# Designing a minibinder for an oomycete peptidase S26 domain

The target is a peptidase S26 domain-containing protein from Oomycota.

Target sequence: MAGRPTFVRNAALLLGWTFTVKHNVCDFIYGVGRSMEPVIPDGSVAVIDRLTPHWRAYQRGDVVLLRSPTRKDGSFVIKRILAMEGDTVELQPRFDQSRADRVVVPKGHLWVEGDNATMSVDSRHIGAVPAALMEGRVQAIAWPLERMGRIR

Starting binder sequence: MSKEDEKRIIEKGREAIKNGDWYLLFRVGSRLMYAKQRGELTPELKKILKEMRKNYPDYMDKFYPLLFED

In silico complex, binder last:
């Protein structure tokens, strides 16, 4: 093992640069699940833009990475913004709600939904989420190659 | 909000506190937020909100700061 040279040091330096860029500018996320199918297939690698919160407000239609408010492990999910603060949305009946109700998205909140409704737990189930949970905008699919490109 | 819905919200809030169930904490928090927007926070709903904050202060302050604005 002695005499392992430049390659190990260069790999460590590259990993350090990759970590720095990932932390400040963009990120790659694997394991996105099925909630955004067919737009983002399960098993895809997505490119996350971490710059959006600094210079461009989130907009309806943006696909976003957010920290799950319902999972203790701090896991991330990817959803699409369908409504903004001040918008009226319909909250469907649930175990604590006997009738559909029209609610206004609160200040500082966003209404997010997965594109695959049957495989998504989102604002339809838990309500609008704080915008502070957003970690970045999903820009593109980086893998698989057949799906590589900007998302719509 | 019906009295039946209010009762179920309170029950789920207590269940969330007992089990540390973040899904129920968030769902009940959302229901309380909408009630507050409409001026419909009854004394019983205010009580469960206070209990949720007492038991999960970091969670409630992070996700629902507006519930506690005067």
């Amino acid at each position: 093992m002695a005499g392992r040279p430049t390659f190990v040091r260069n790999a460590a330096l590259l990993l350090g640069w990759t970590f720095t860029v990932k932390h400040n500018v963009c990120d790659f996320i694997y394991g996105v699940g099925r909630s955004m199918e067919p737009v983002i297939p399960d098993g895809s690698v997505a490119v996350i833009d971490r710059l959006t919160p600094h210079w461009r407000a989130y907009q309806r239609g943006d696909v976003v990475l957010l920290r799950s408010p319902t999972r203790k492990d701090g896991s991330f999910v990817i959803k699409r913004i369908l409504a903004m603060e001040g918008d009226t949305v319909e909250l469907q009946p649930r175990f604590d709600q006997s009738r559909a109700d029209r609610v206004v998205v609160p200040k500082g909140h966003l209404w997010v939904e997965g594109d695959n409704a049957t495989m998504s737990v989102d604002s339809r189930h838990i309500g609008a989420v704080p915008a502070a949970l957003m970690e970045g905008r999903v820009q593109a699919i980086a893998w698989p190659l057949e799906r590589m490109g900007r998302i719509r | 909000m019906s009295k039946e819905d209010e009762k179920r919200i309170i029950e789920k809030g207590r269940e969330a506190i007992k089990n540390g169930d973040w899904y129920l904490l968030f769902r009940v928090g959302s229901r309380l937020m909408y009630a507050k927007q409409r001026g419909e926070l009854t004394p019983e709903l205010k009580k469960i909100l206070k209990e949720m904050r007492k038991n999960y202060p970091d969670y409630m302050d992070k996700f629902y700061p507006l519930l506690f604005e005067d």

All structures and binding outcomes here are computed predictions, not laboratory measurements.

## Trial 1: D to Q at position 5, W to E at 22, F to W at 26, Y to V at 34

Are these binder substitutions estimated to strengthen, weaken or preserve binding? They weaken it greatly, by this estimate, so the starting design remains the reference, the best design so far.

In the reference, binder F26 rests against target P69, T70, I126, V129 and P130, a largely nonpolar patch. Binder W22 covers target T70, R71 and K72, binder Y34 meets target L91, V103 and P106, and binder D5 hydrogen-bonds to target S98. The variant cannot be placed reliably on the target. Altering three aromatic contacts may spoil the fit, but no single substitution can be blamed.

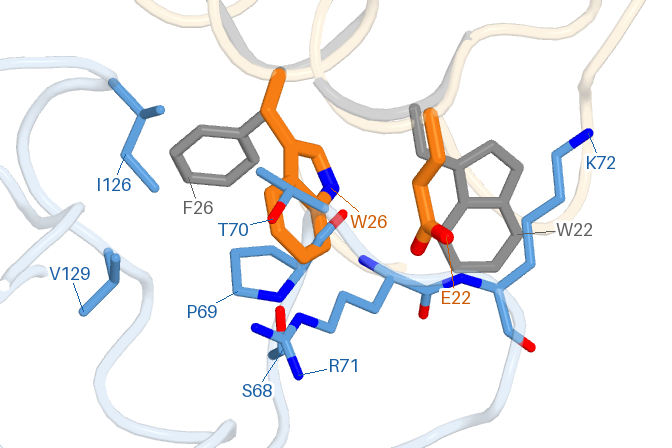
F to W at position 26 and W to E at 22, overlaid on the reference pose, with old side chains gray, new ones orange and target residues, including P69, K72 and I126, blue. Each close-up shows one of several predicted models, with close polar atoms joined by dashes; the text follows the consensus of the predictions, so the two can differ.

## Trial 2: R to A at position 8, R to F at 27, Y to A at 34, Q to N at 37

Which is predicted to bind more tightly, this variant or the reference? The reference, by far, and it stays.

Binder R8 lies against target D96, and binder R27 forms a salt bridge with it. Binder Y34 and Q37 hydrogen-bond to the target backbone at A128 and V104, respectively. The variant has no dependable pose, perhaps because it removes two positive charges and a ring while shortening the amide's reach.

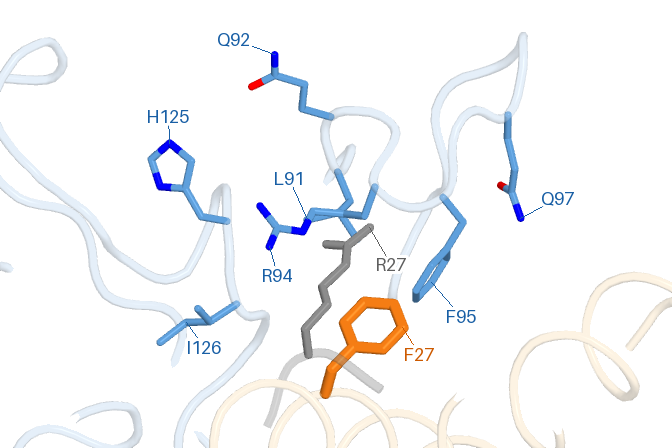
R to F at position 27, near target R94, F95, H125 and I126.

## Trial 3: D to S at position 5, W to Y at 22, R to H at 53, F to N at 63

Does predicted binding get worse or better with these substitutions? Better, and all four pass into the new reference.

Binder S5 hydrogen-bonds to target D96, whereas the aspartate contacted target Q97 and S98. Binder Y22 keeps target T70 and K72 but gives up R71. Binder N63 only grazes target P69 and L133, where the phenylalanine packed, and position 53 has no lasting contact before or after.

Elsewhere, binder I9 and V28 gain contact with target F95 as binder L24 loses it, and binder R27 loses its salt bridge. Removing a negative charge near target D96 may help, though the trial does not isolate this.

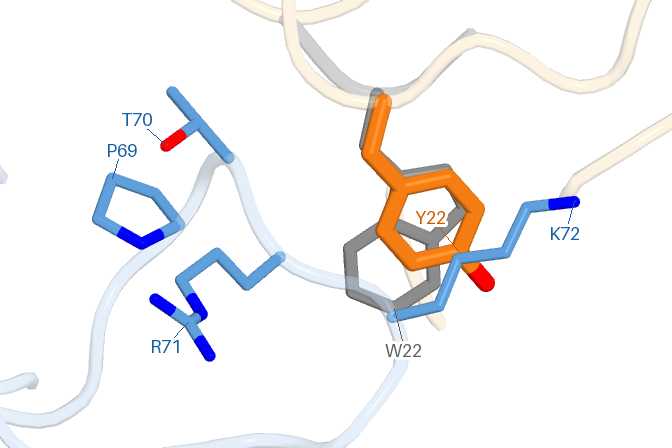
W to Y at position 22, near target T70, R71 and K72.

## Trial 4: I to Y at position 9, F to M at 26, Y to S at 34, K to F at 62

Does modelled binding go down after these substitutions? Yes, sharply, and the reference stands.

Binder I9 sits against target F95 and D96, and binder K62 against target L133. The variant removes a possible repulsion between that lysine and target R67, yet finds no convincing placement. Losing the rings of binder F26 and Y34 may outweigh any benefit.

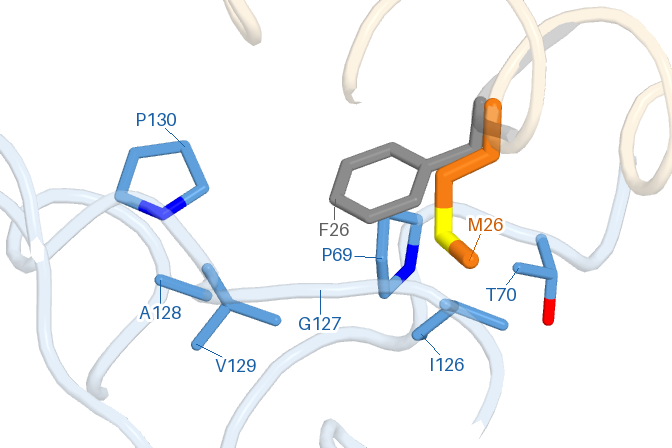
F to M at position 26, overlaid on the reference pose near target P69, I126 and P130.

## Trial 5: R to I at position 31

What happens to predicted affinity with this substitution? It falls steeply, so the arginine stays.

R31, on the binder's second helix, lies along target R94 and D96 and forms a salt bridge with the latter. Isoleucine is short, branched and uncharged, and the variant has no reliable pose. The arginine's reach and charge seem to matter more than its closeness to the target's positive R94.

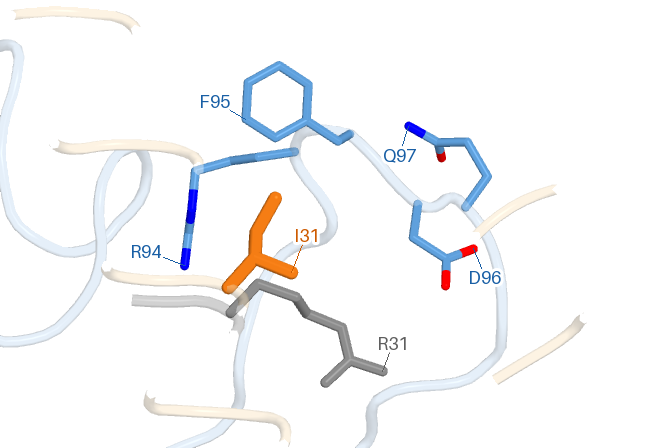
R to I at position 31, near target R94, F95 and D96.

## Trial 6: S to Y at position 5, Y to R at 22, Y to N at 23, F to Q at 26

Does this variant weaken or strengthen the computed association? It weakens it severely and is dropped.

Binder Y22, Y23 and F26 all touch target T70, and the last two also cover target I126. Polar replacements probably suit this surface poorly, and an arginine at 22 could be repelled by target K72. Binder S5, a hydrogen-bond partner of target D96, is replaced too. No trustworthy pose emerges to test these explanations.

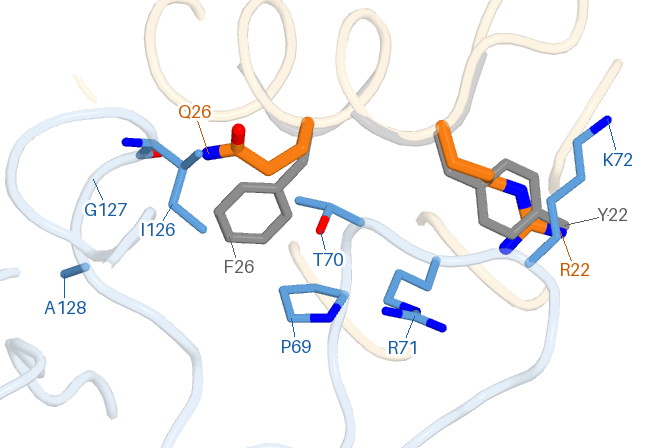
F to Q at position 26 and Y to R at 22, overlaid on the reference pose near target T70, K72 and I126.

## Trial 7: R to K at position 8, L to Y at 66

Is this pair expected to strengthen, weaken or preserve binding? It strengthens it, by this estimate, and both substitutions join the reference.

Binder K8 gives up the arginine's hydrogen bond to the backbone of target F95, but packs against both F95 and D96. In the binder's closing loop, Y66 touches target K107 as the leucine did. Hydrogen bonds appear from the backbones of binder Y23 and N63 to target T70 and H109, while one between binder S30 and target I126 disappears. The gain may come from either substitution or both.

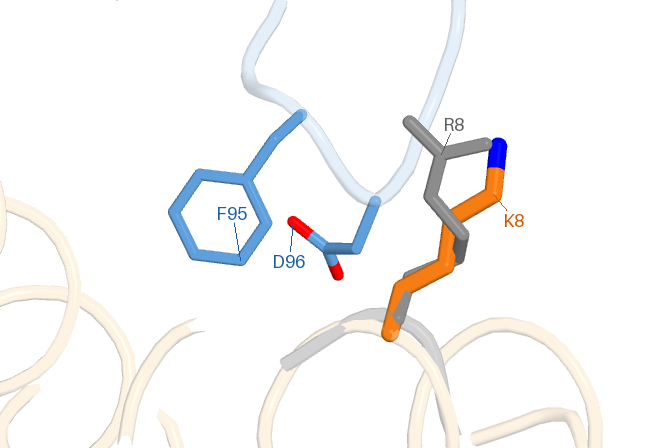
R to K at position 8, near target F95 and D96.

## Trial 8: N to K at position 19

Which binds more tightly in the prediction, this variant or the reference? Neither; they look equivalent, and the reference is kept.

Both side chains, on the binder's first helix, merely brush target K72, which may be why the added charge matters little. A new contact between binder Q37 and target P106 brings no evident advantage.

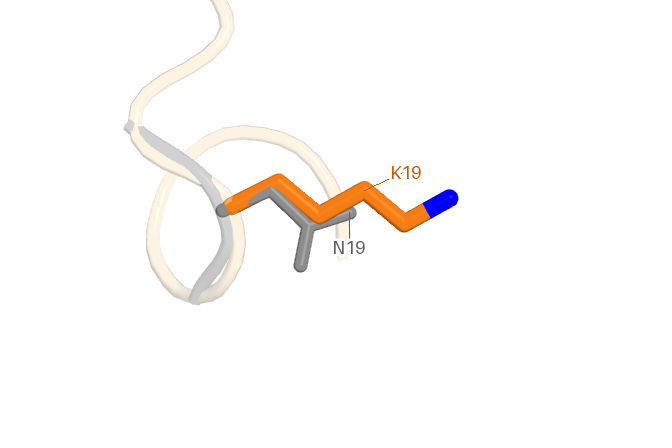
N to K at position 19, with no target residue close enough to draw.

## Trial 9: Y to W at position 34

Is binding predicted to get worse or better with tryptophan here? Much worse, so the tyrosine remains.

Binder Y34 combines packing against target V103 and P106 with a hydrogen bond to the backbone of target A128. Tryptophan spreads across target V103 through P106 but loses that bond. The backbone bond between binder Y23 and target T70 also goes, although binder S30 regains its bond. The site appears to prefer tyrosine's shape and hydroxyl to a broader ring.

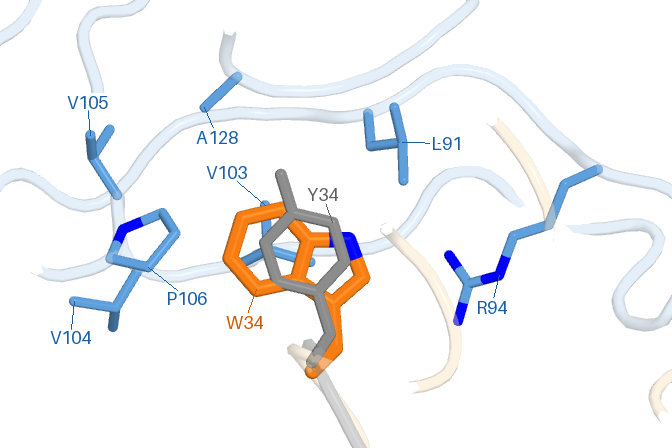
Y to W at position 34, near target V103, P106 and A128.

## Trial 10: Y to A at position 64

Does computed binding go down after this substitution? No, it goes up instead, and A64 enters the reference.

The binder's loop tyrosine only skims target H109, and alanine makes no steady contact. Around it, binder N63 trades target H109 and P130 for P69. Farther off, binder R27 regains target F95 and binder S30 bonds again to target I126, while binder Y23 loses its backbone bond. Trimming a little-used ring may let the binder settle better, but the contacts give no clear explanation.

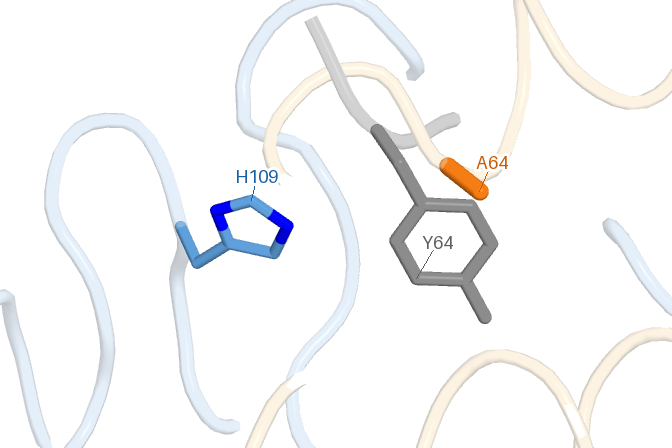
Y to A at position 64, near target H109.

## Trial 11: S to G at position 5, F to Y at 26, M to A at 33, K to Y at 62

What happens to modelled affinity when these substitutions are introduced? It falls a long way, and none is kept.

The variant's placement is uncertain. A hydroxyl added to binder F26 may fit its nonpolar patch badly, and alanine probably cannot reach target P106 and H109 as binder M33 does. Glycine also lacks the hydroxyl of binder S5. Any of the four changes could contribute.

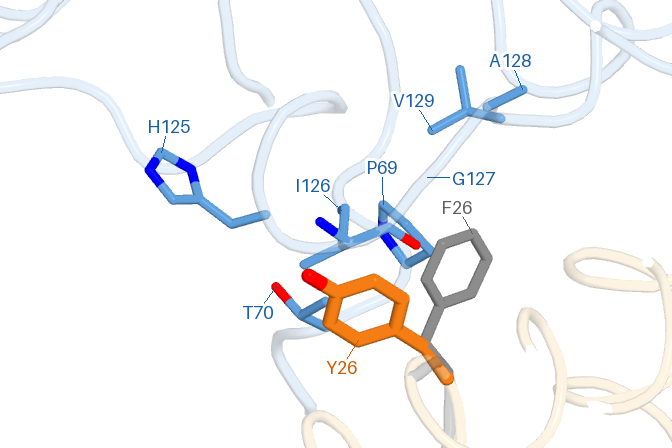
F to Y at position 26, overlaid on the reference pose near target P69, I126 and V129.

## Trial 12: Q to L at position 37, Y to F at 59

Does this pair weaken or strengthen the predicted association? It weakens it greatly, leaving the reference unchanged.

Binder Q37 and Y59 hydrogen-bond to the target backbone at V104 and P69, respectively. Each replacement keeps roughly the same size but removes the bonding group, and no credible pose results. At least one of these bonds is probably important.

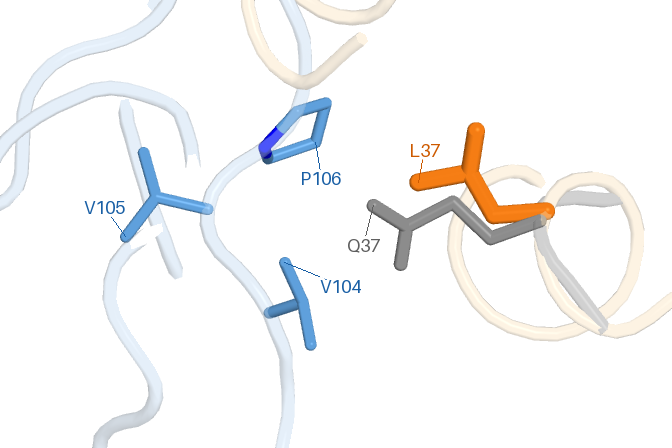
Q to L at position 37, overlaid on the reference pose near target V104, V105 and P106.

## Trial 13: R to E at position 27, M to R at 33, P to R at 65, E to D at 69

Are these substitutions estimated to strengthen, weaken or preserve binding? They weaken it drastically, by this estimate, and are discarded.

Binder R27 leans on target F95 and I126, binder M33 on target P106 and H109, and binder P65 on target P130. Binder E69 has no lasting contact. With no reliable pose, the cause is unclear, but glutamate at 27 might repel target D96, and the new arginines might disrupt packing against the target's prolines.

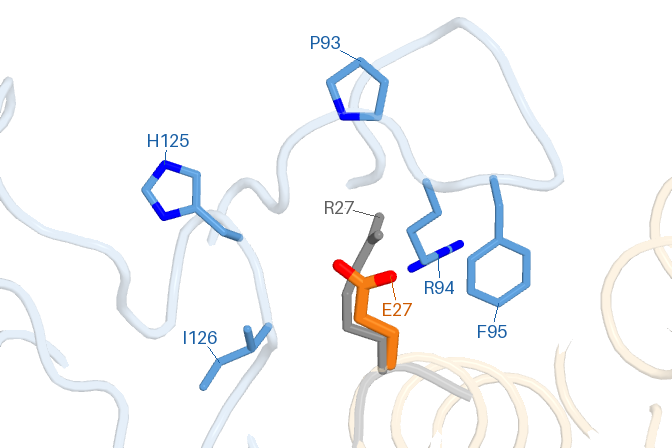
R to E at position 27, overlaid on the reference pose near target R94, F95 and I126.

## Trial 14: S to E at position 5, R to K at 27, A to H at 64, Y to L at 66

Which is expected to bind more tightly, this variant or the reference? They look about equal, so the reference holds.

Binder E5 hydrogen-bonds to the target backbone at F95 and D96, but brings its negative charge close to that aspartate. Binder K27 exchanges the arginine's packing for a hydrogen bond to target Q92. Binder L66 keeps target P106 and adds H109, while binder H64 makes no steady contact. Binder K8 and I9 lose target D96, so gains and losses may cancel.

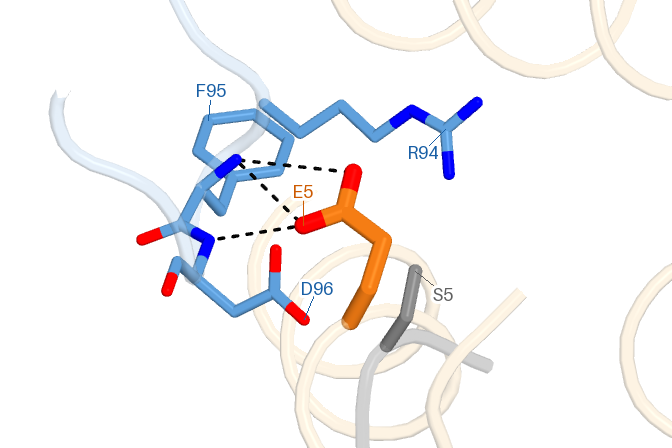
S to E at position 5, near target R94, F95 and D96.

## Trial 15: K to R at position 12, F to S at 26, Q to I at 37, Y to F at 66

Does computed binding get worse or better with this variant? Far worse, and it is set aside.

The changes to binder K12, against target F95, and binder Y66, against target P106, are conservative. Losing the binder's F26 ring and Q37 amide seems the likelier cause, although neither is isolated and the variant cannot be positioned with confidence.

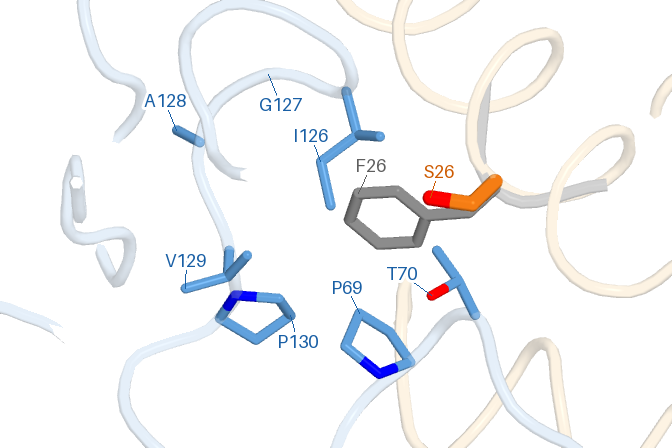
F to S at position 26, overlaid on the reference pose near target P69, I126 and P130.

## Trial 16: S to D at position 5, R to M at 27

Does predicted binding go down after these substitutions? Yes, it does, and the reference is retained.

Binder D5 still touches target D96 but loses the serine's hydrogen bond. Binder M27 keeps target F95 and I126 and adds R94. The extra packing may not repay the lost bond and a more negative binder surface near target D96.

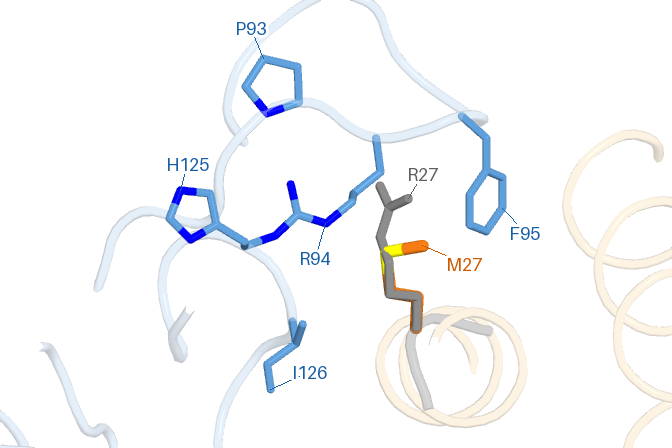
R to M at position 27, near target R94, F95 and I126.

## The final design

The best design comes from trial 10: MSKESEKKIIEKGREAIKNGDYYLLFRVGSRLMYAKQRGELTPELKKILKEMHKNYPDYMDKNAPYLFED

It carries D to S at position 5, R to K at 8, W to Y at 22, R to H at 53, F to N at 63, Y to A at 64 and L to Y at 66. It is predicted to bind far better than the starting design, with a confidently modelled interface.

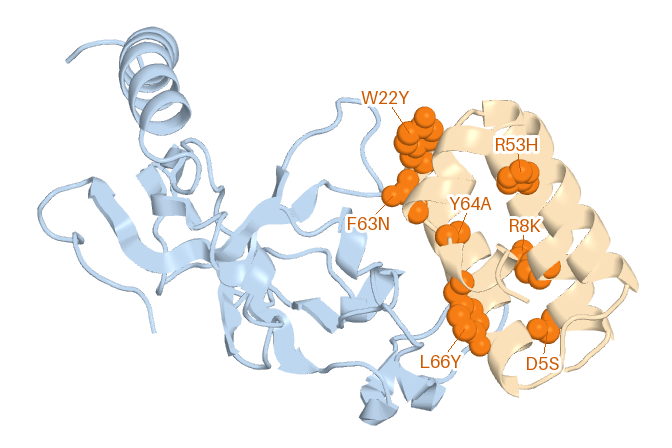
The final complex, with the target pale blue, the binder pale orange and side chains that differ from the start as orange spheres.

## What this target wants from a binder

The binder's second helix carries most of the modelled interface. Single substitutions give the clearest evidence: the predictions favor arginine at 31, salt-bridged to target D96, and tyrosine at 34, packed against target V103 and P106 and bonded to the A128 backbone.

Grouped substitutions suggest keeping phenylalanine at 26 on the nonpolar patch around target I126, and binder Q37 and Y59 for their bonds to the target backbone. The favored design also sets tyrosines 22 and 23 against target T70, and binder S5, K8 and I9 against the target's F95 and D96 loop. Alanine is favored over tyrosine at binder position 64, while position 19 tolerates lysine.

The predictions argue against replacing binder F26 or R31, enlarging binder Y34 to tryptophan, or exchanging the side chains that bond to the target backbone for nonpolar ones. Added negative charge near target D96 also looks risky unless new contacts compensate.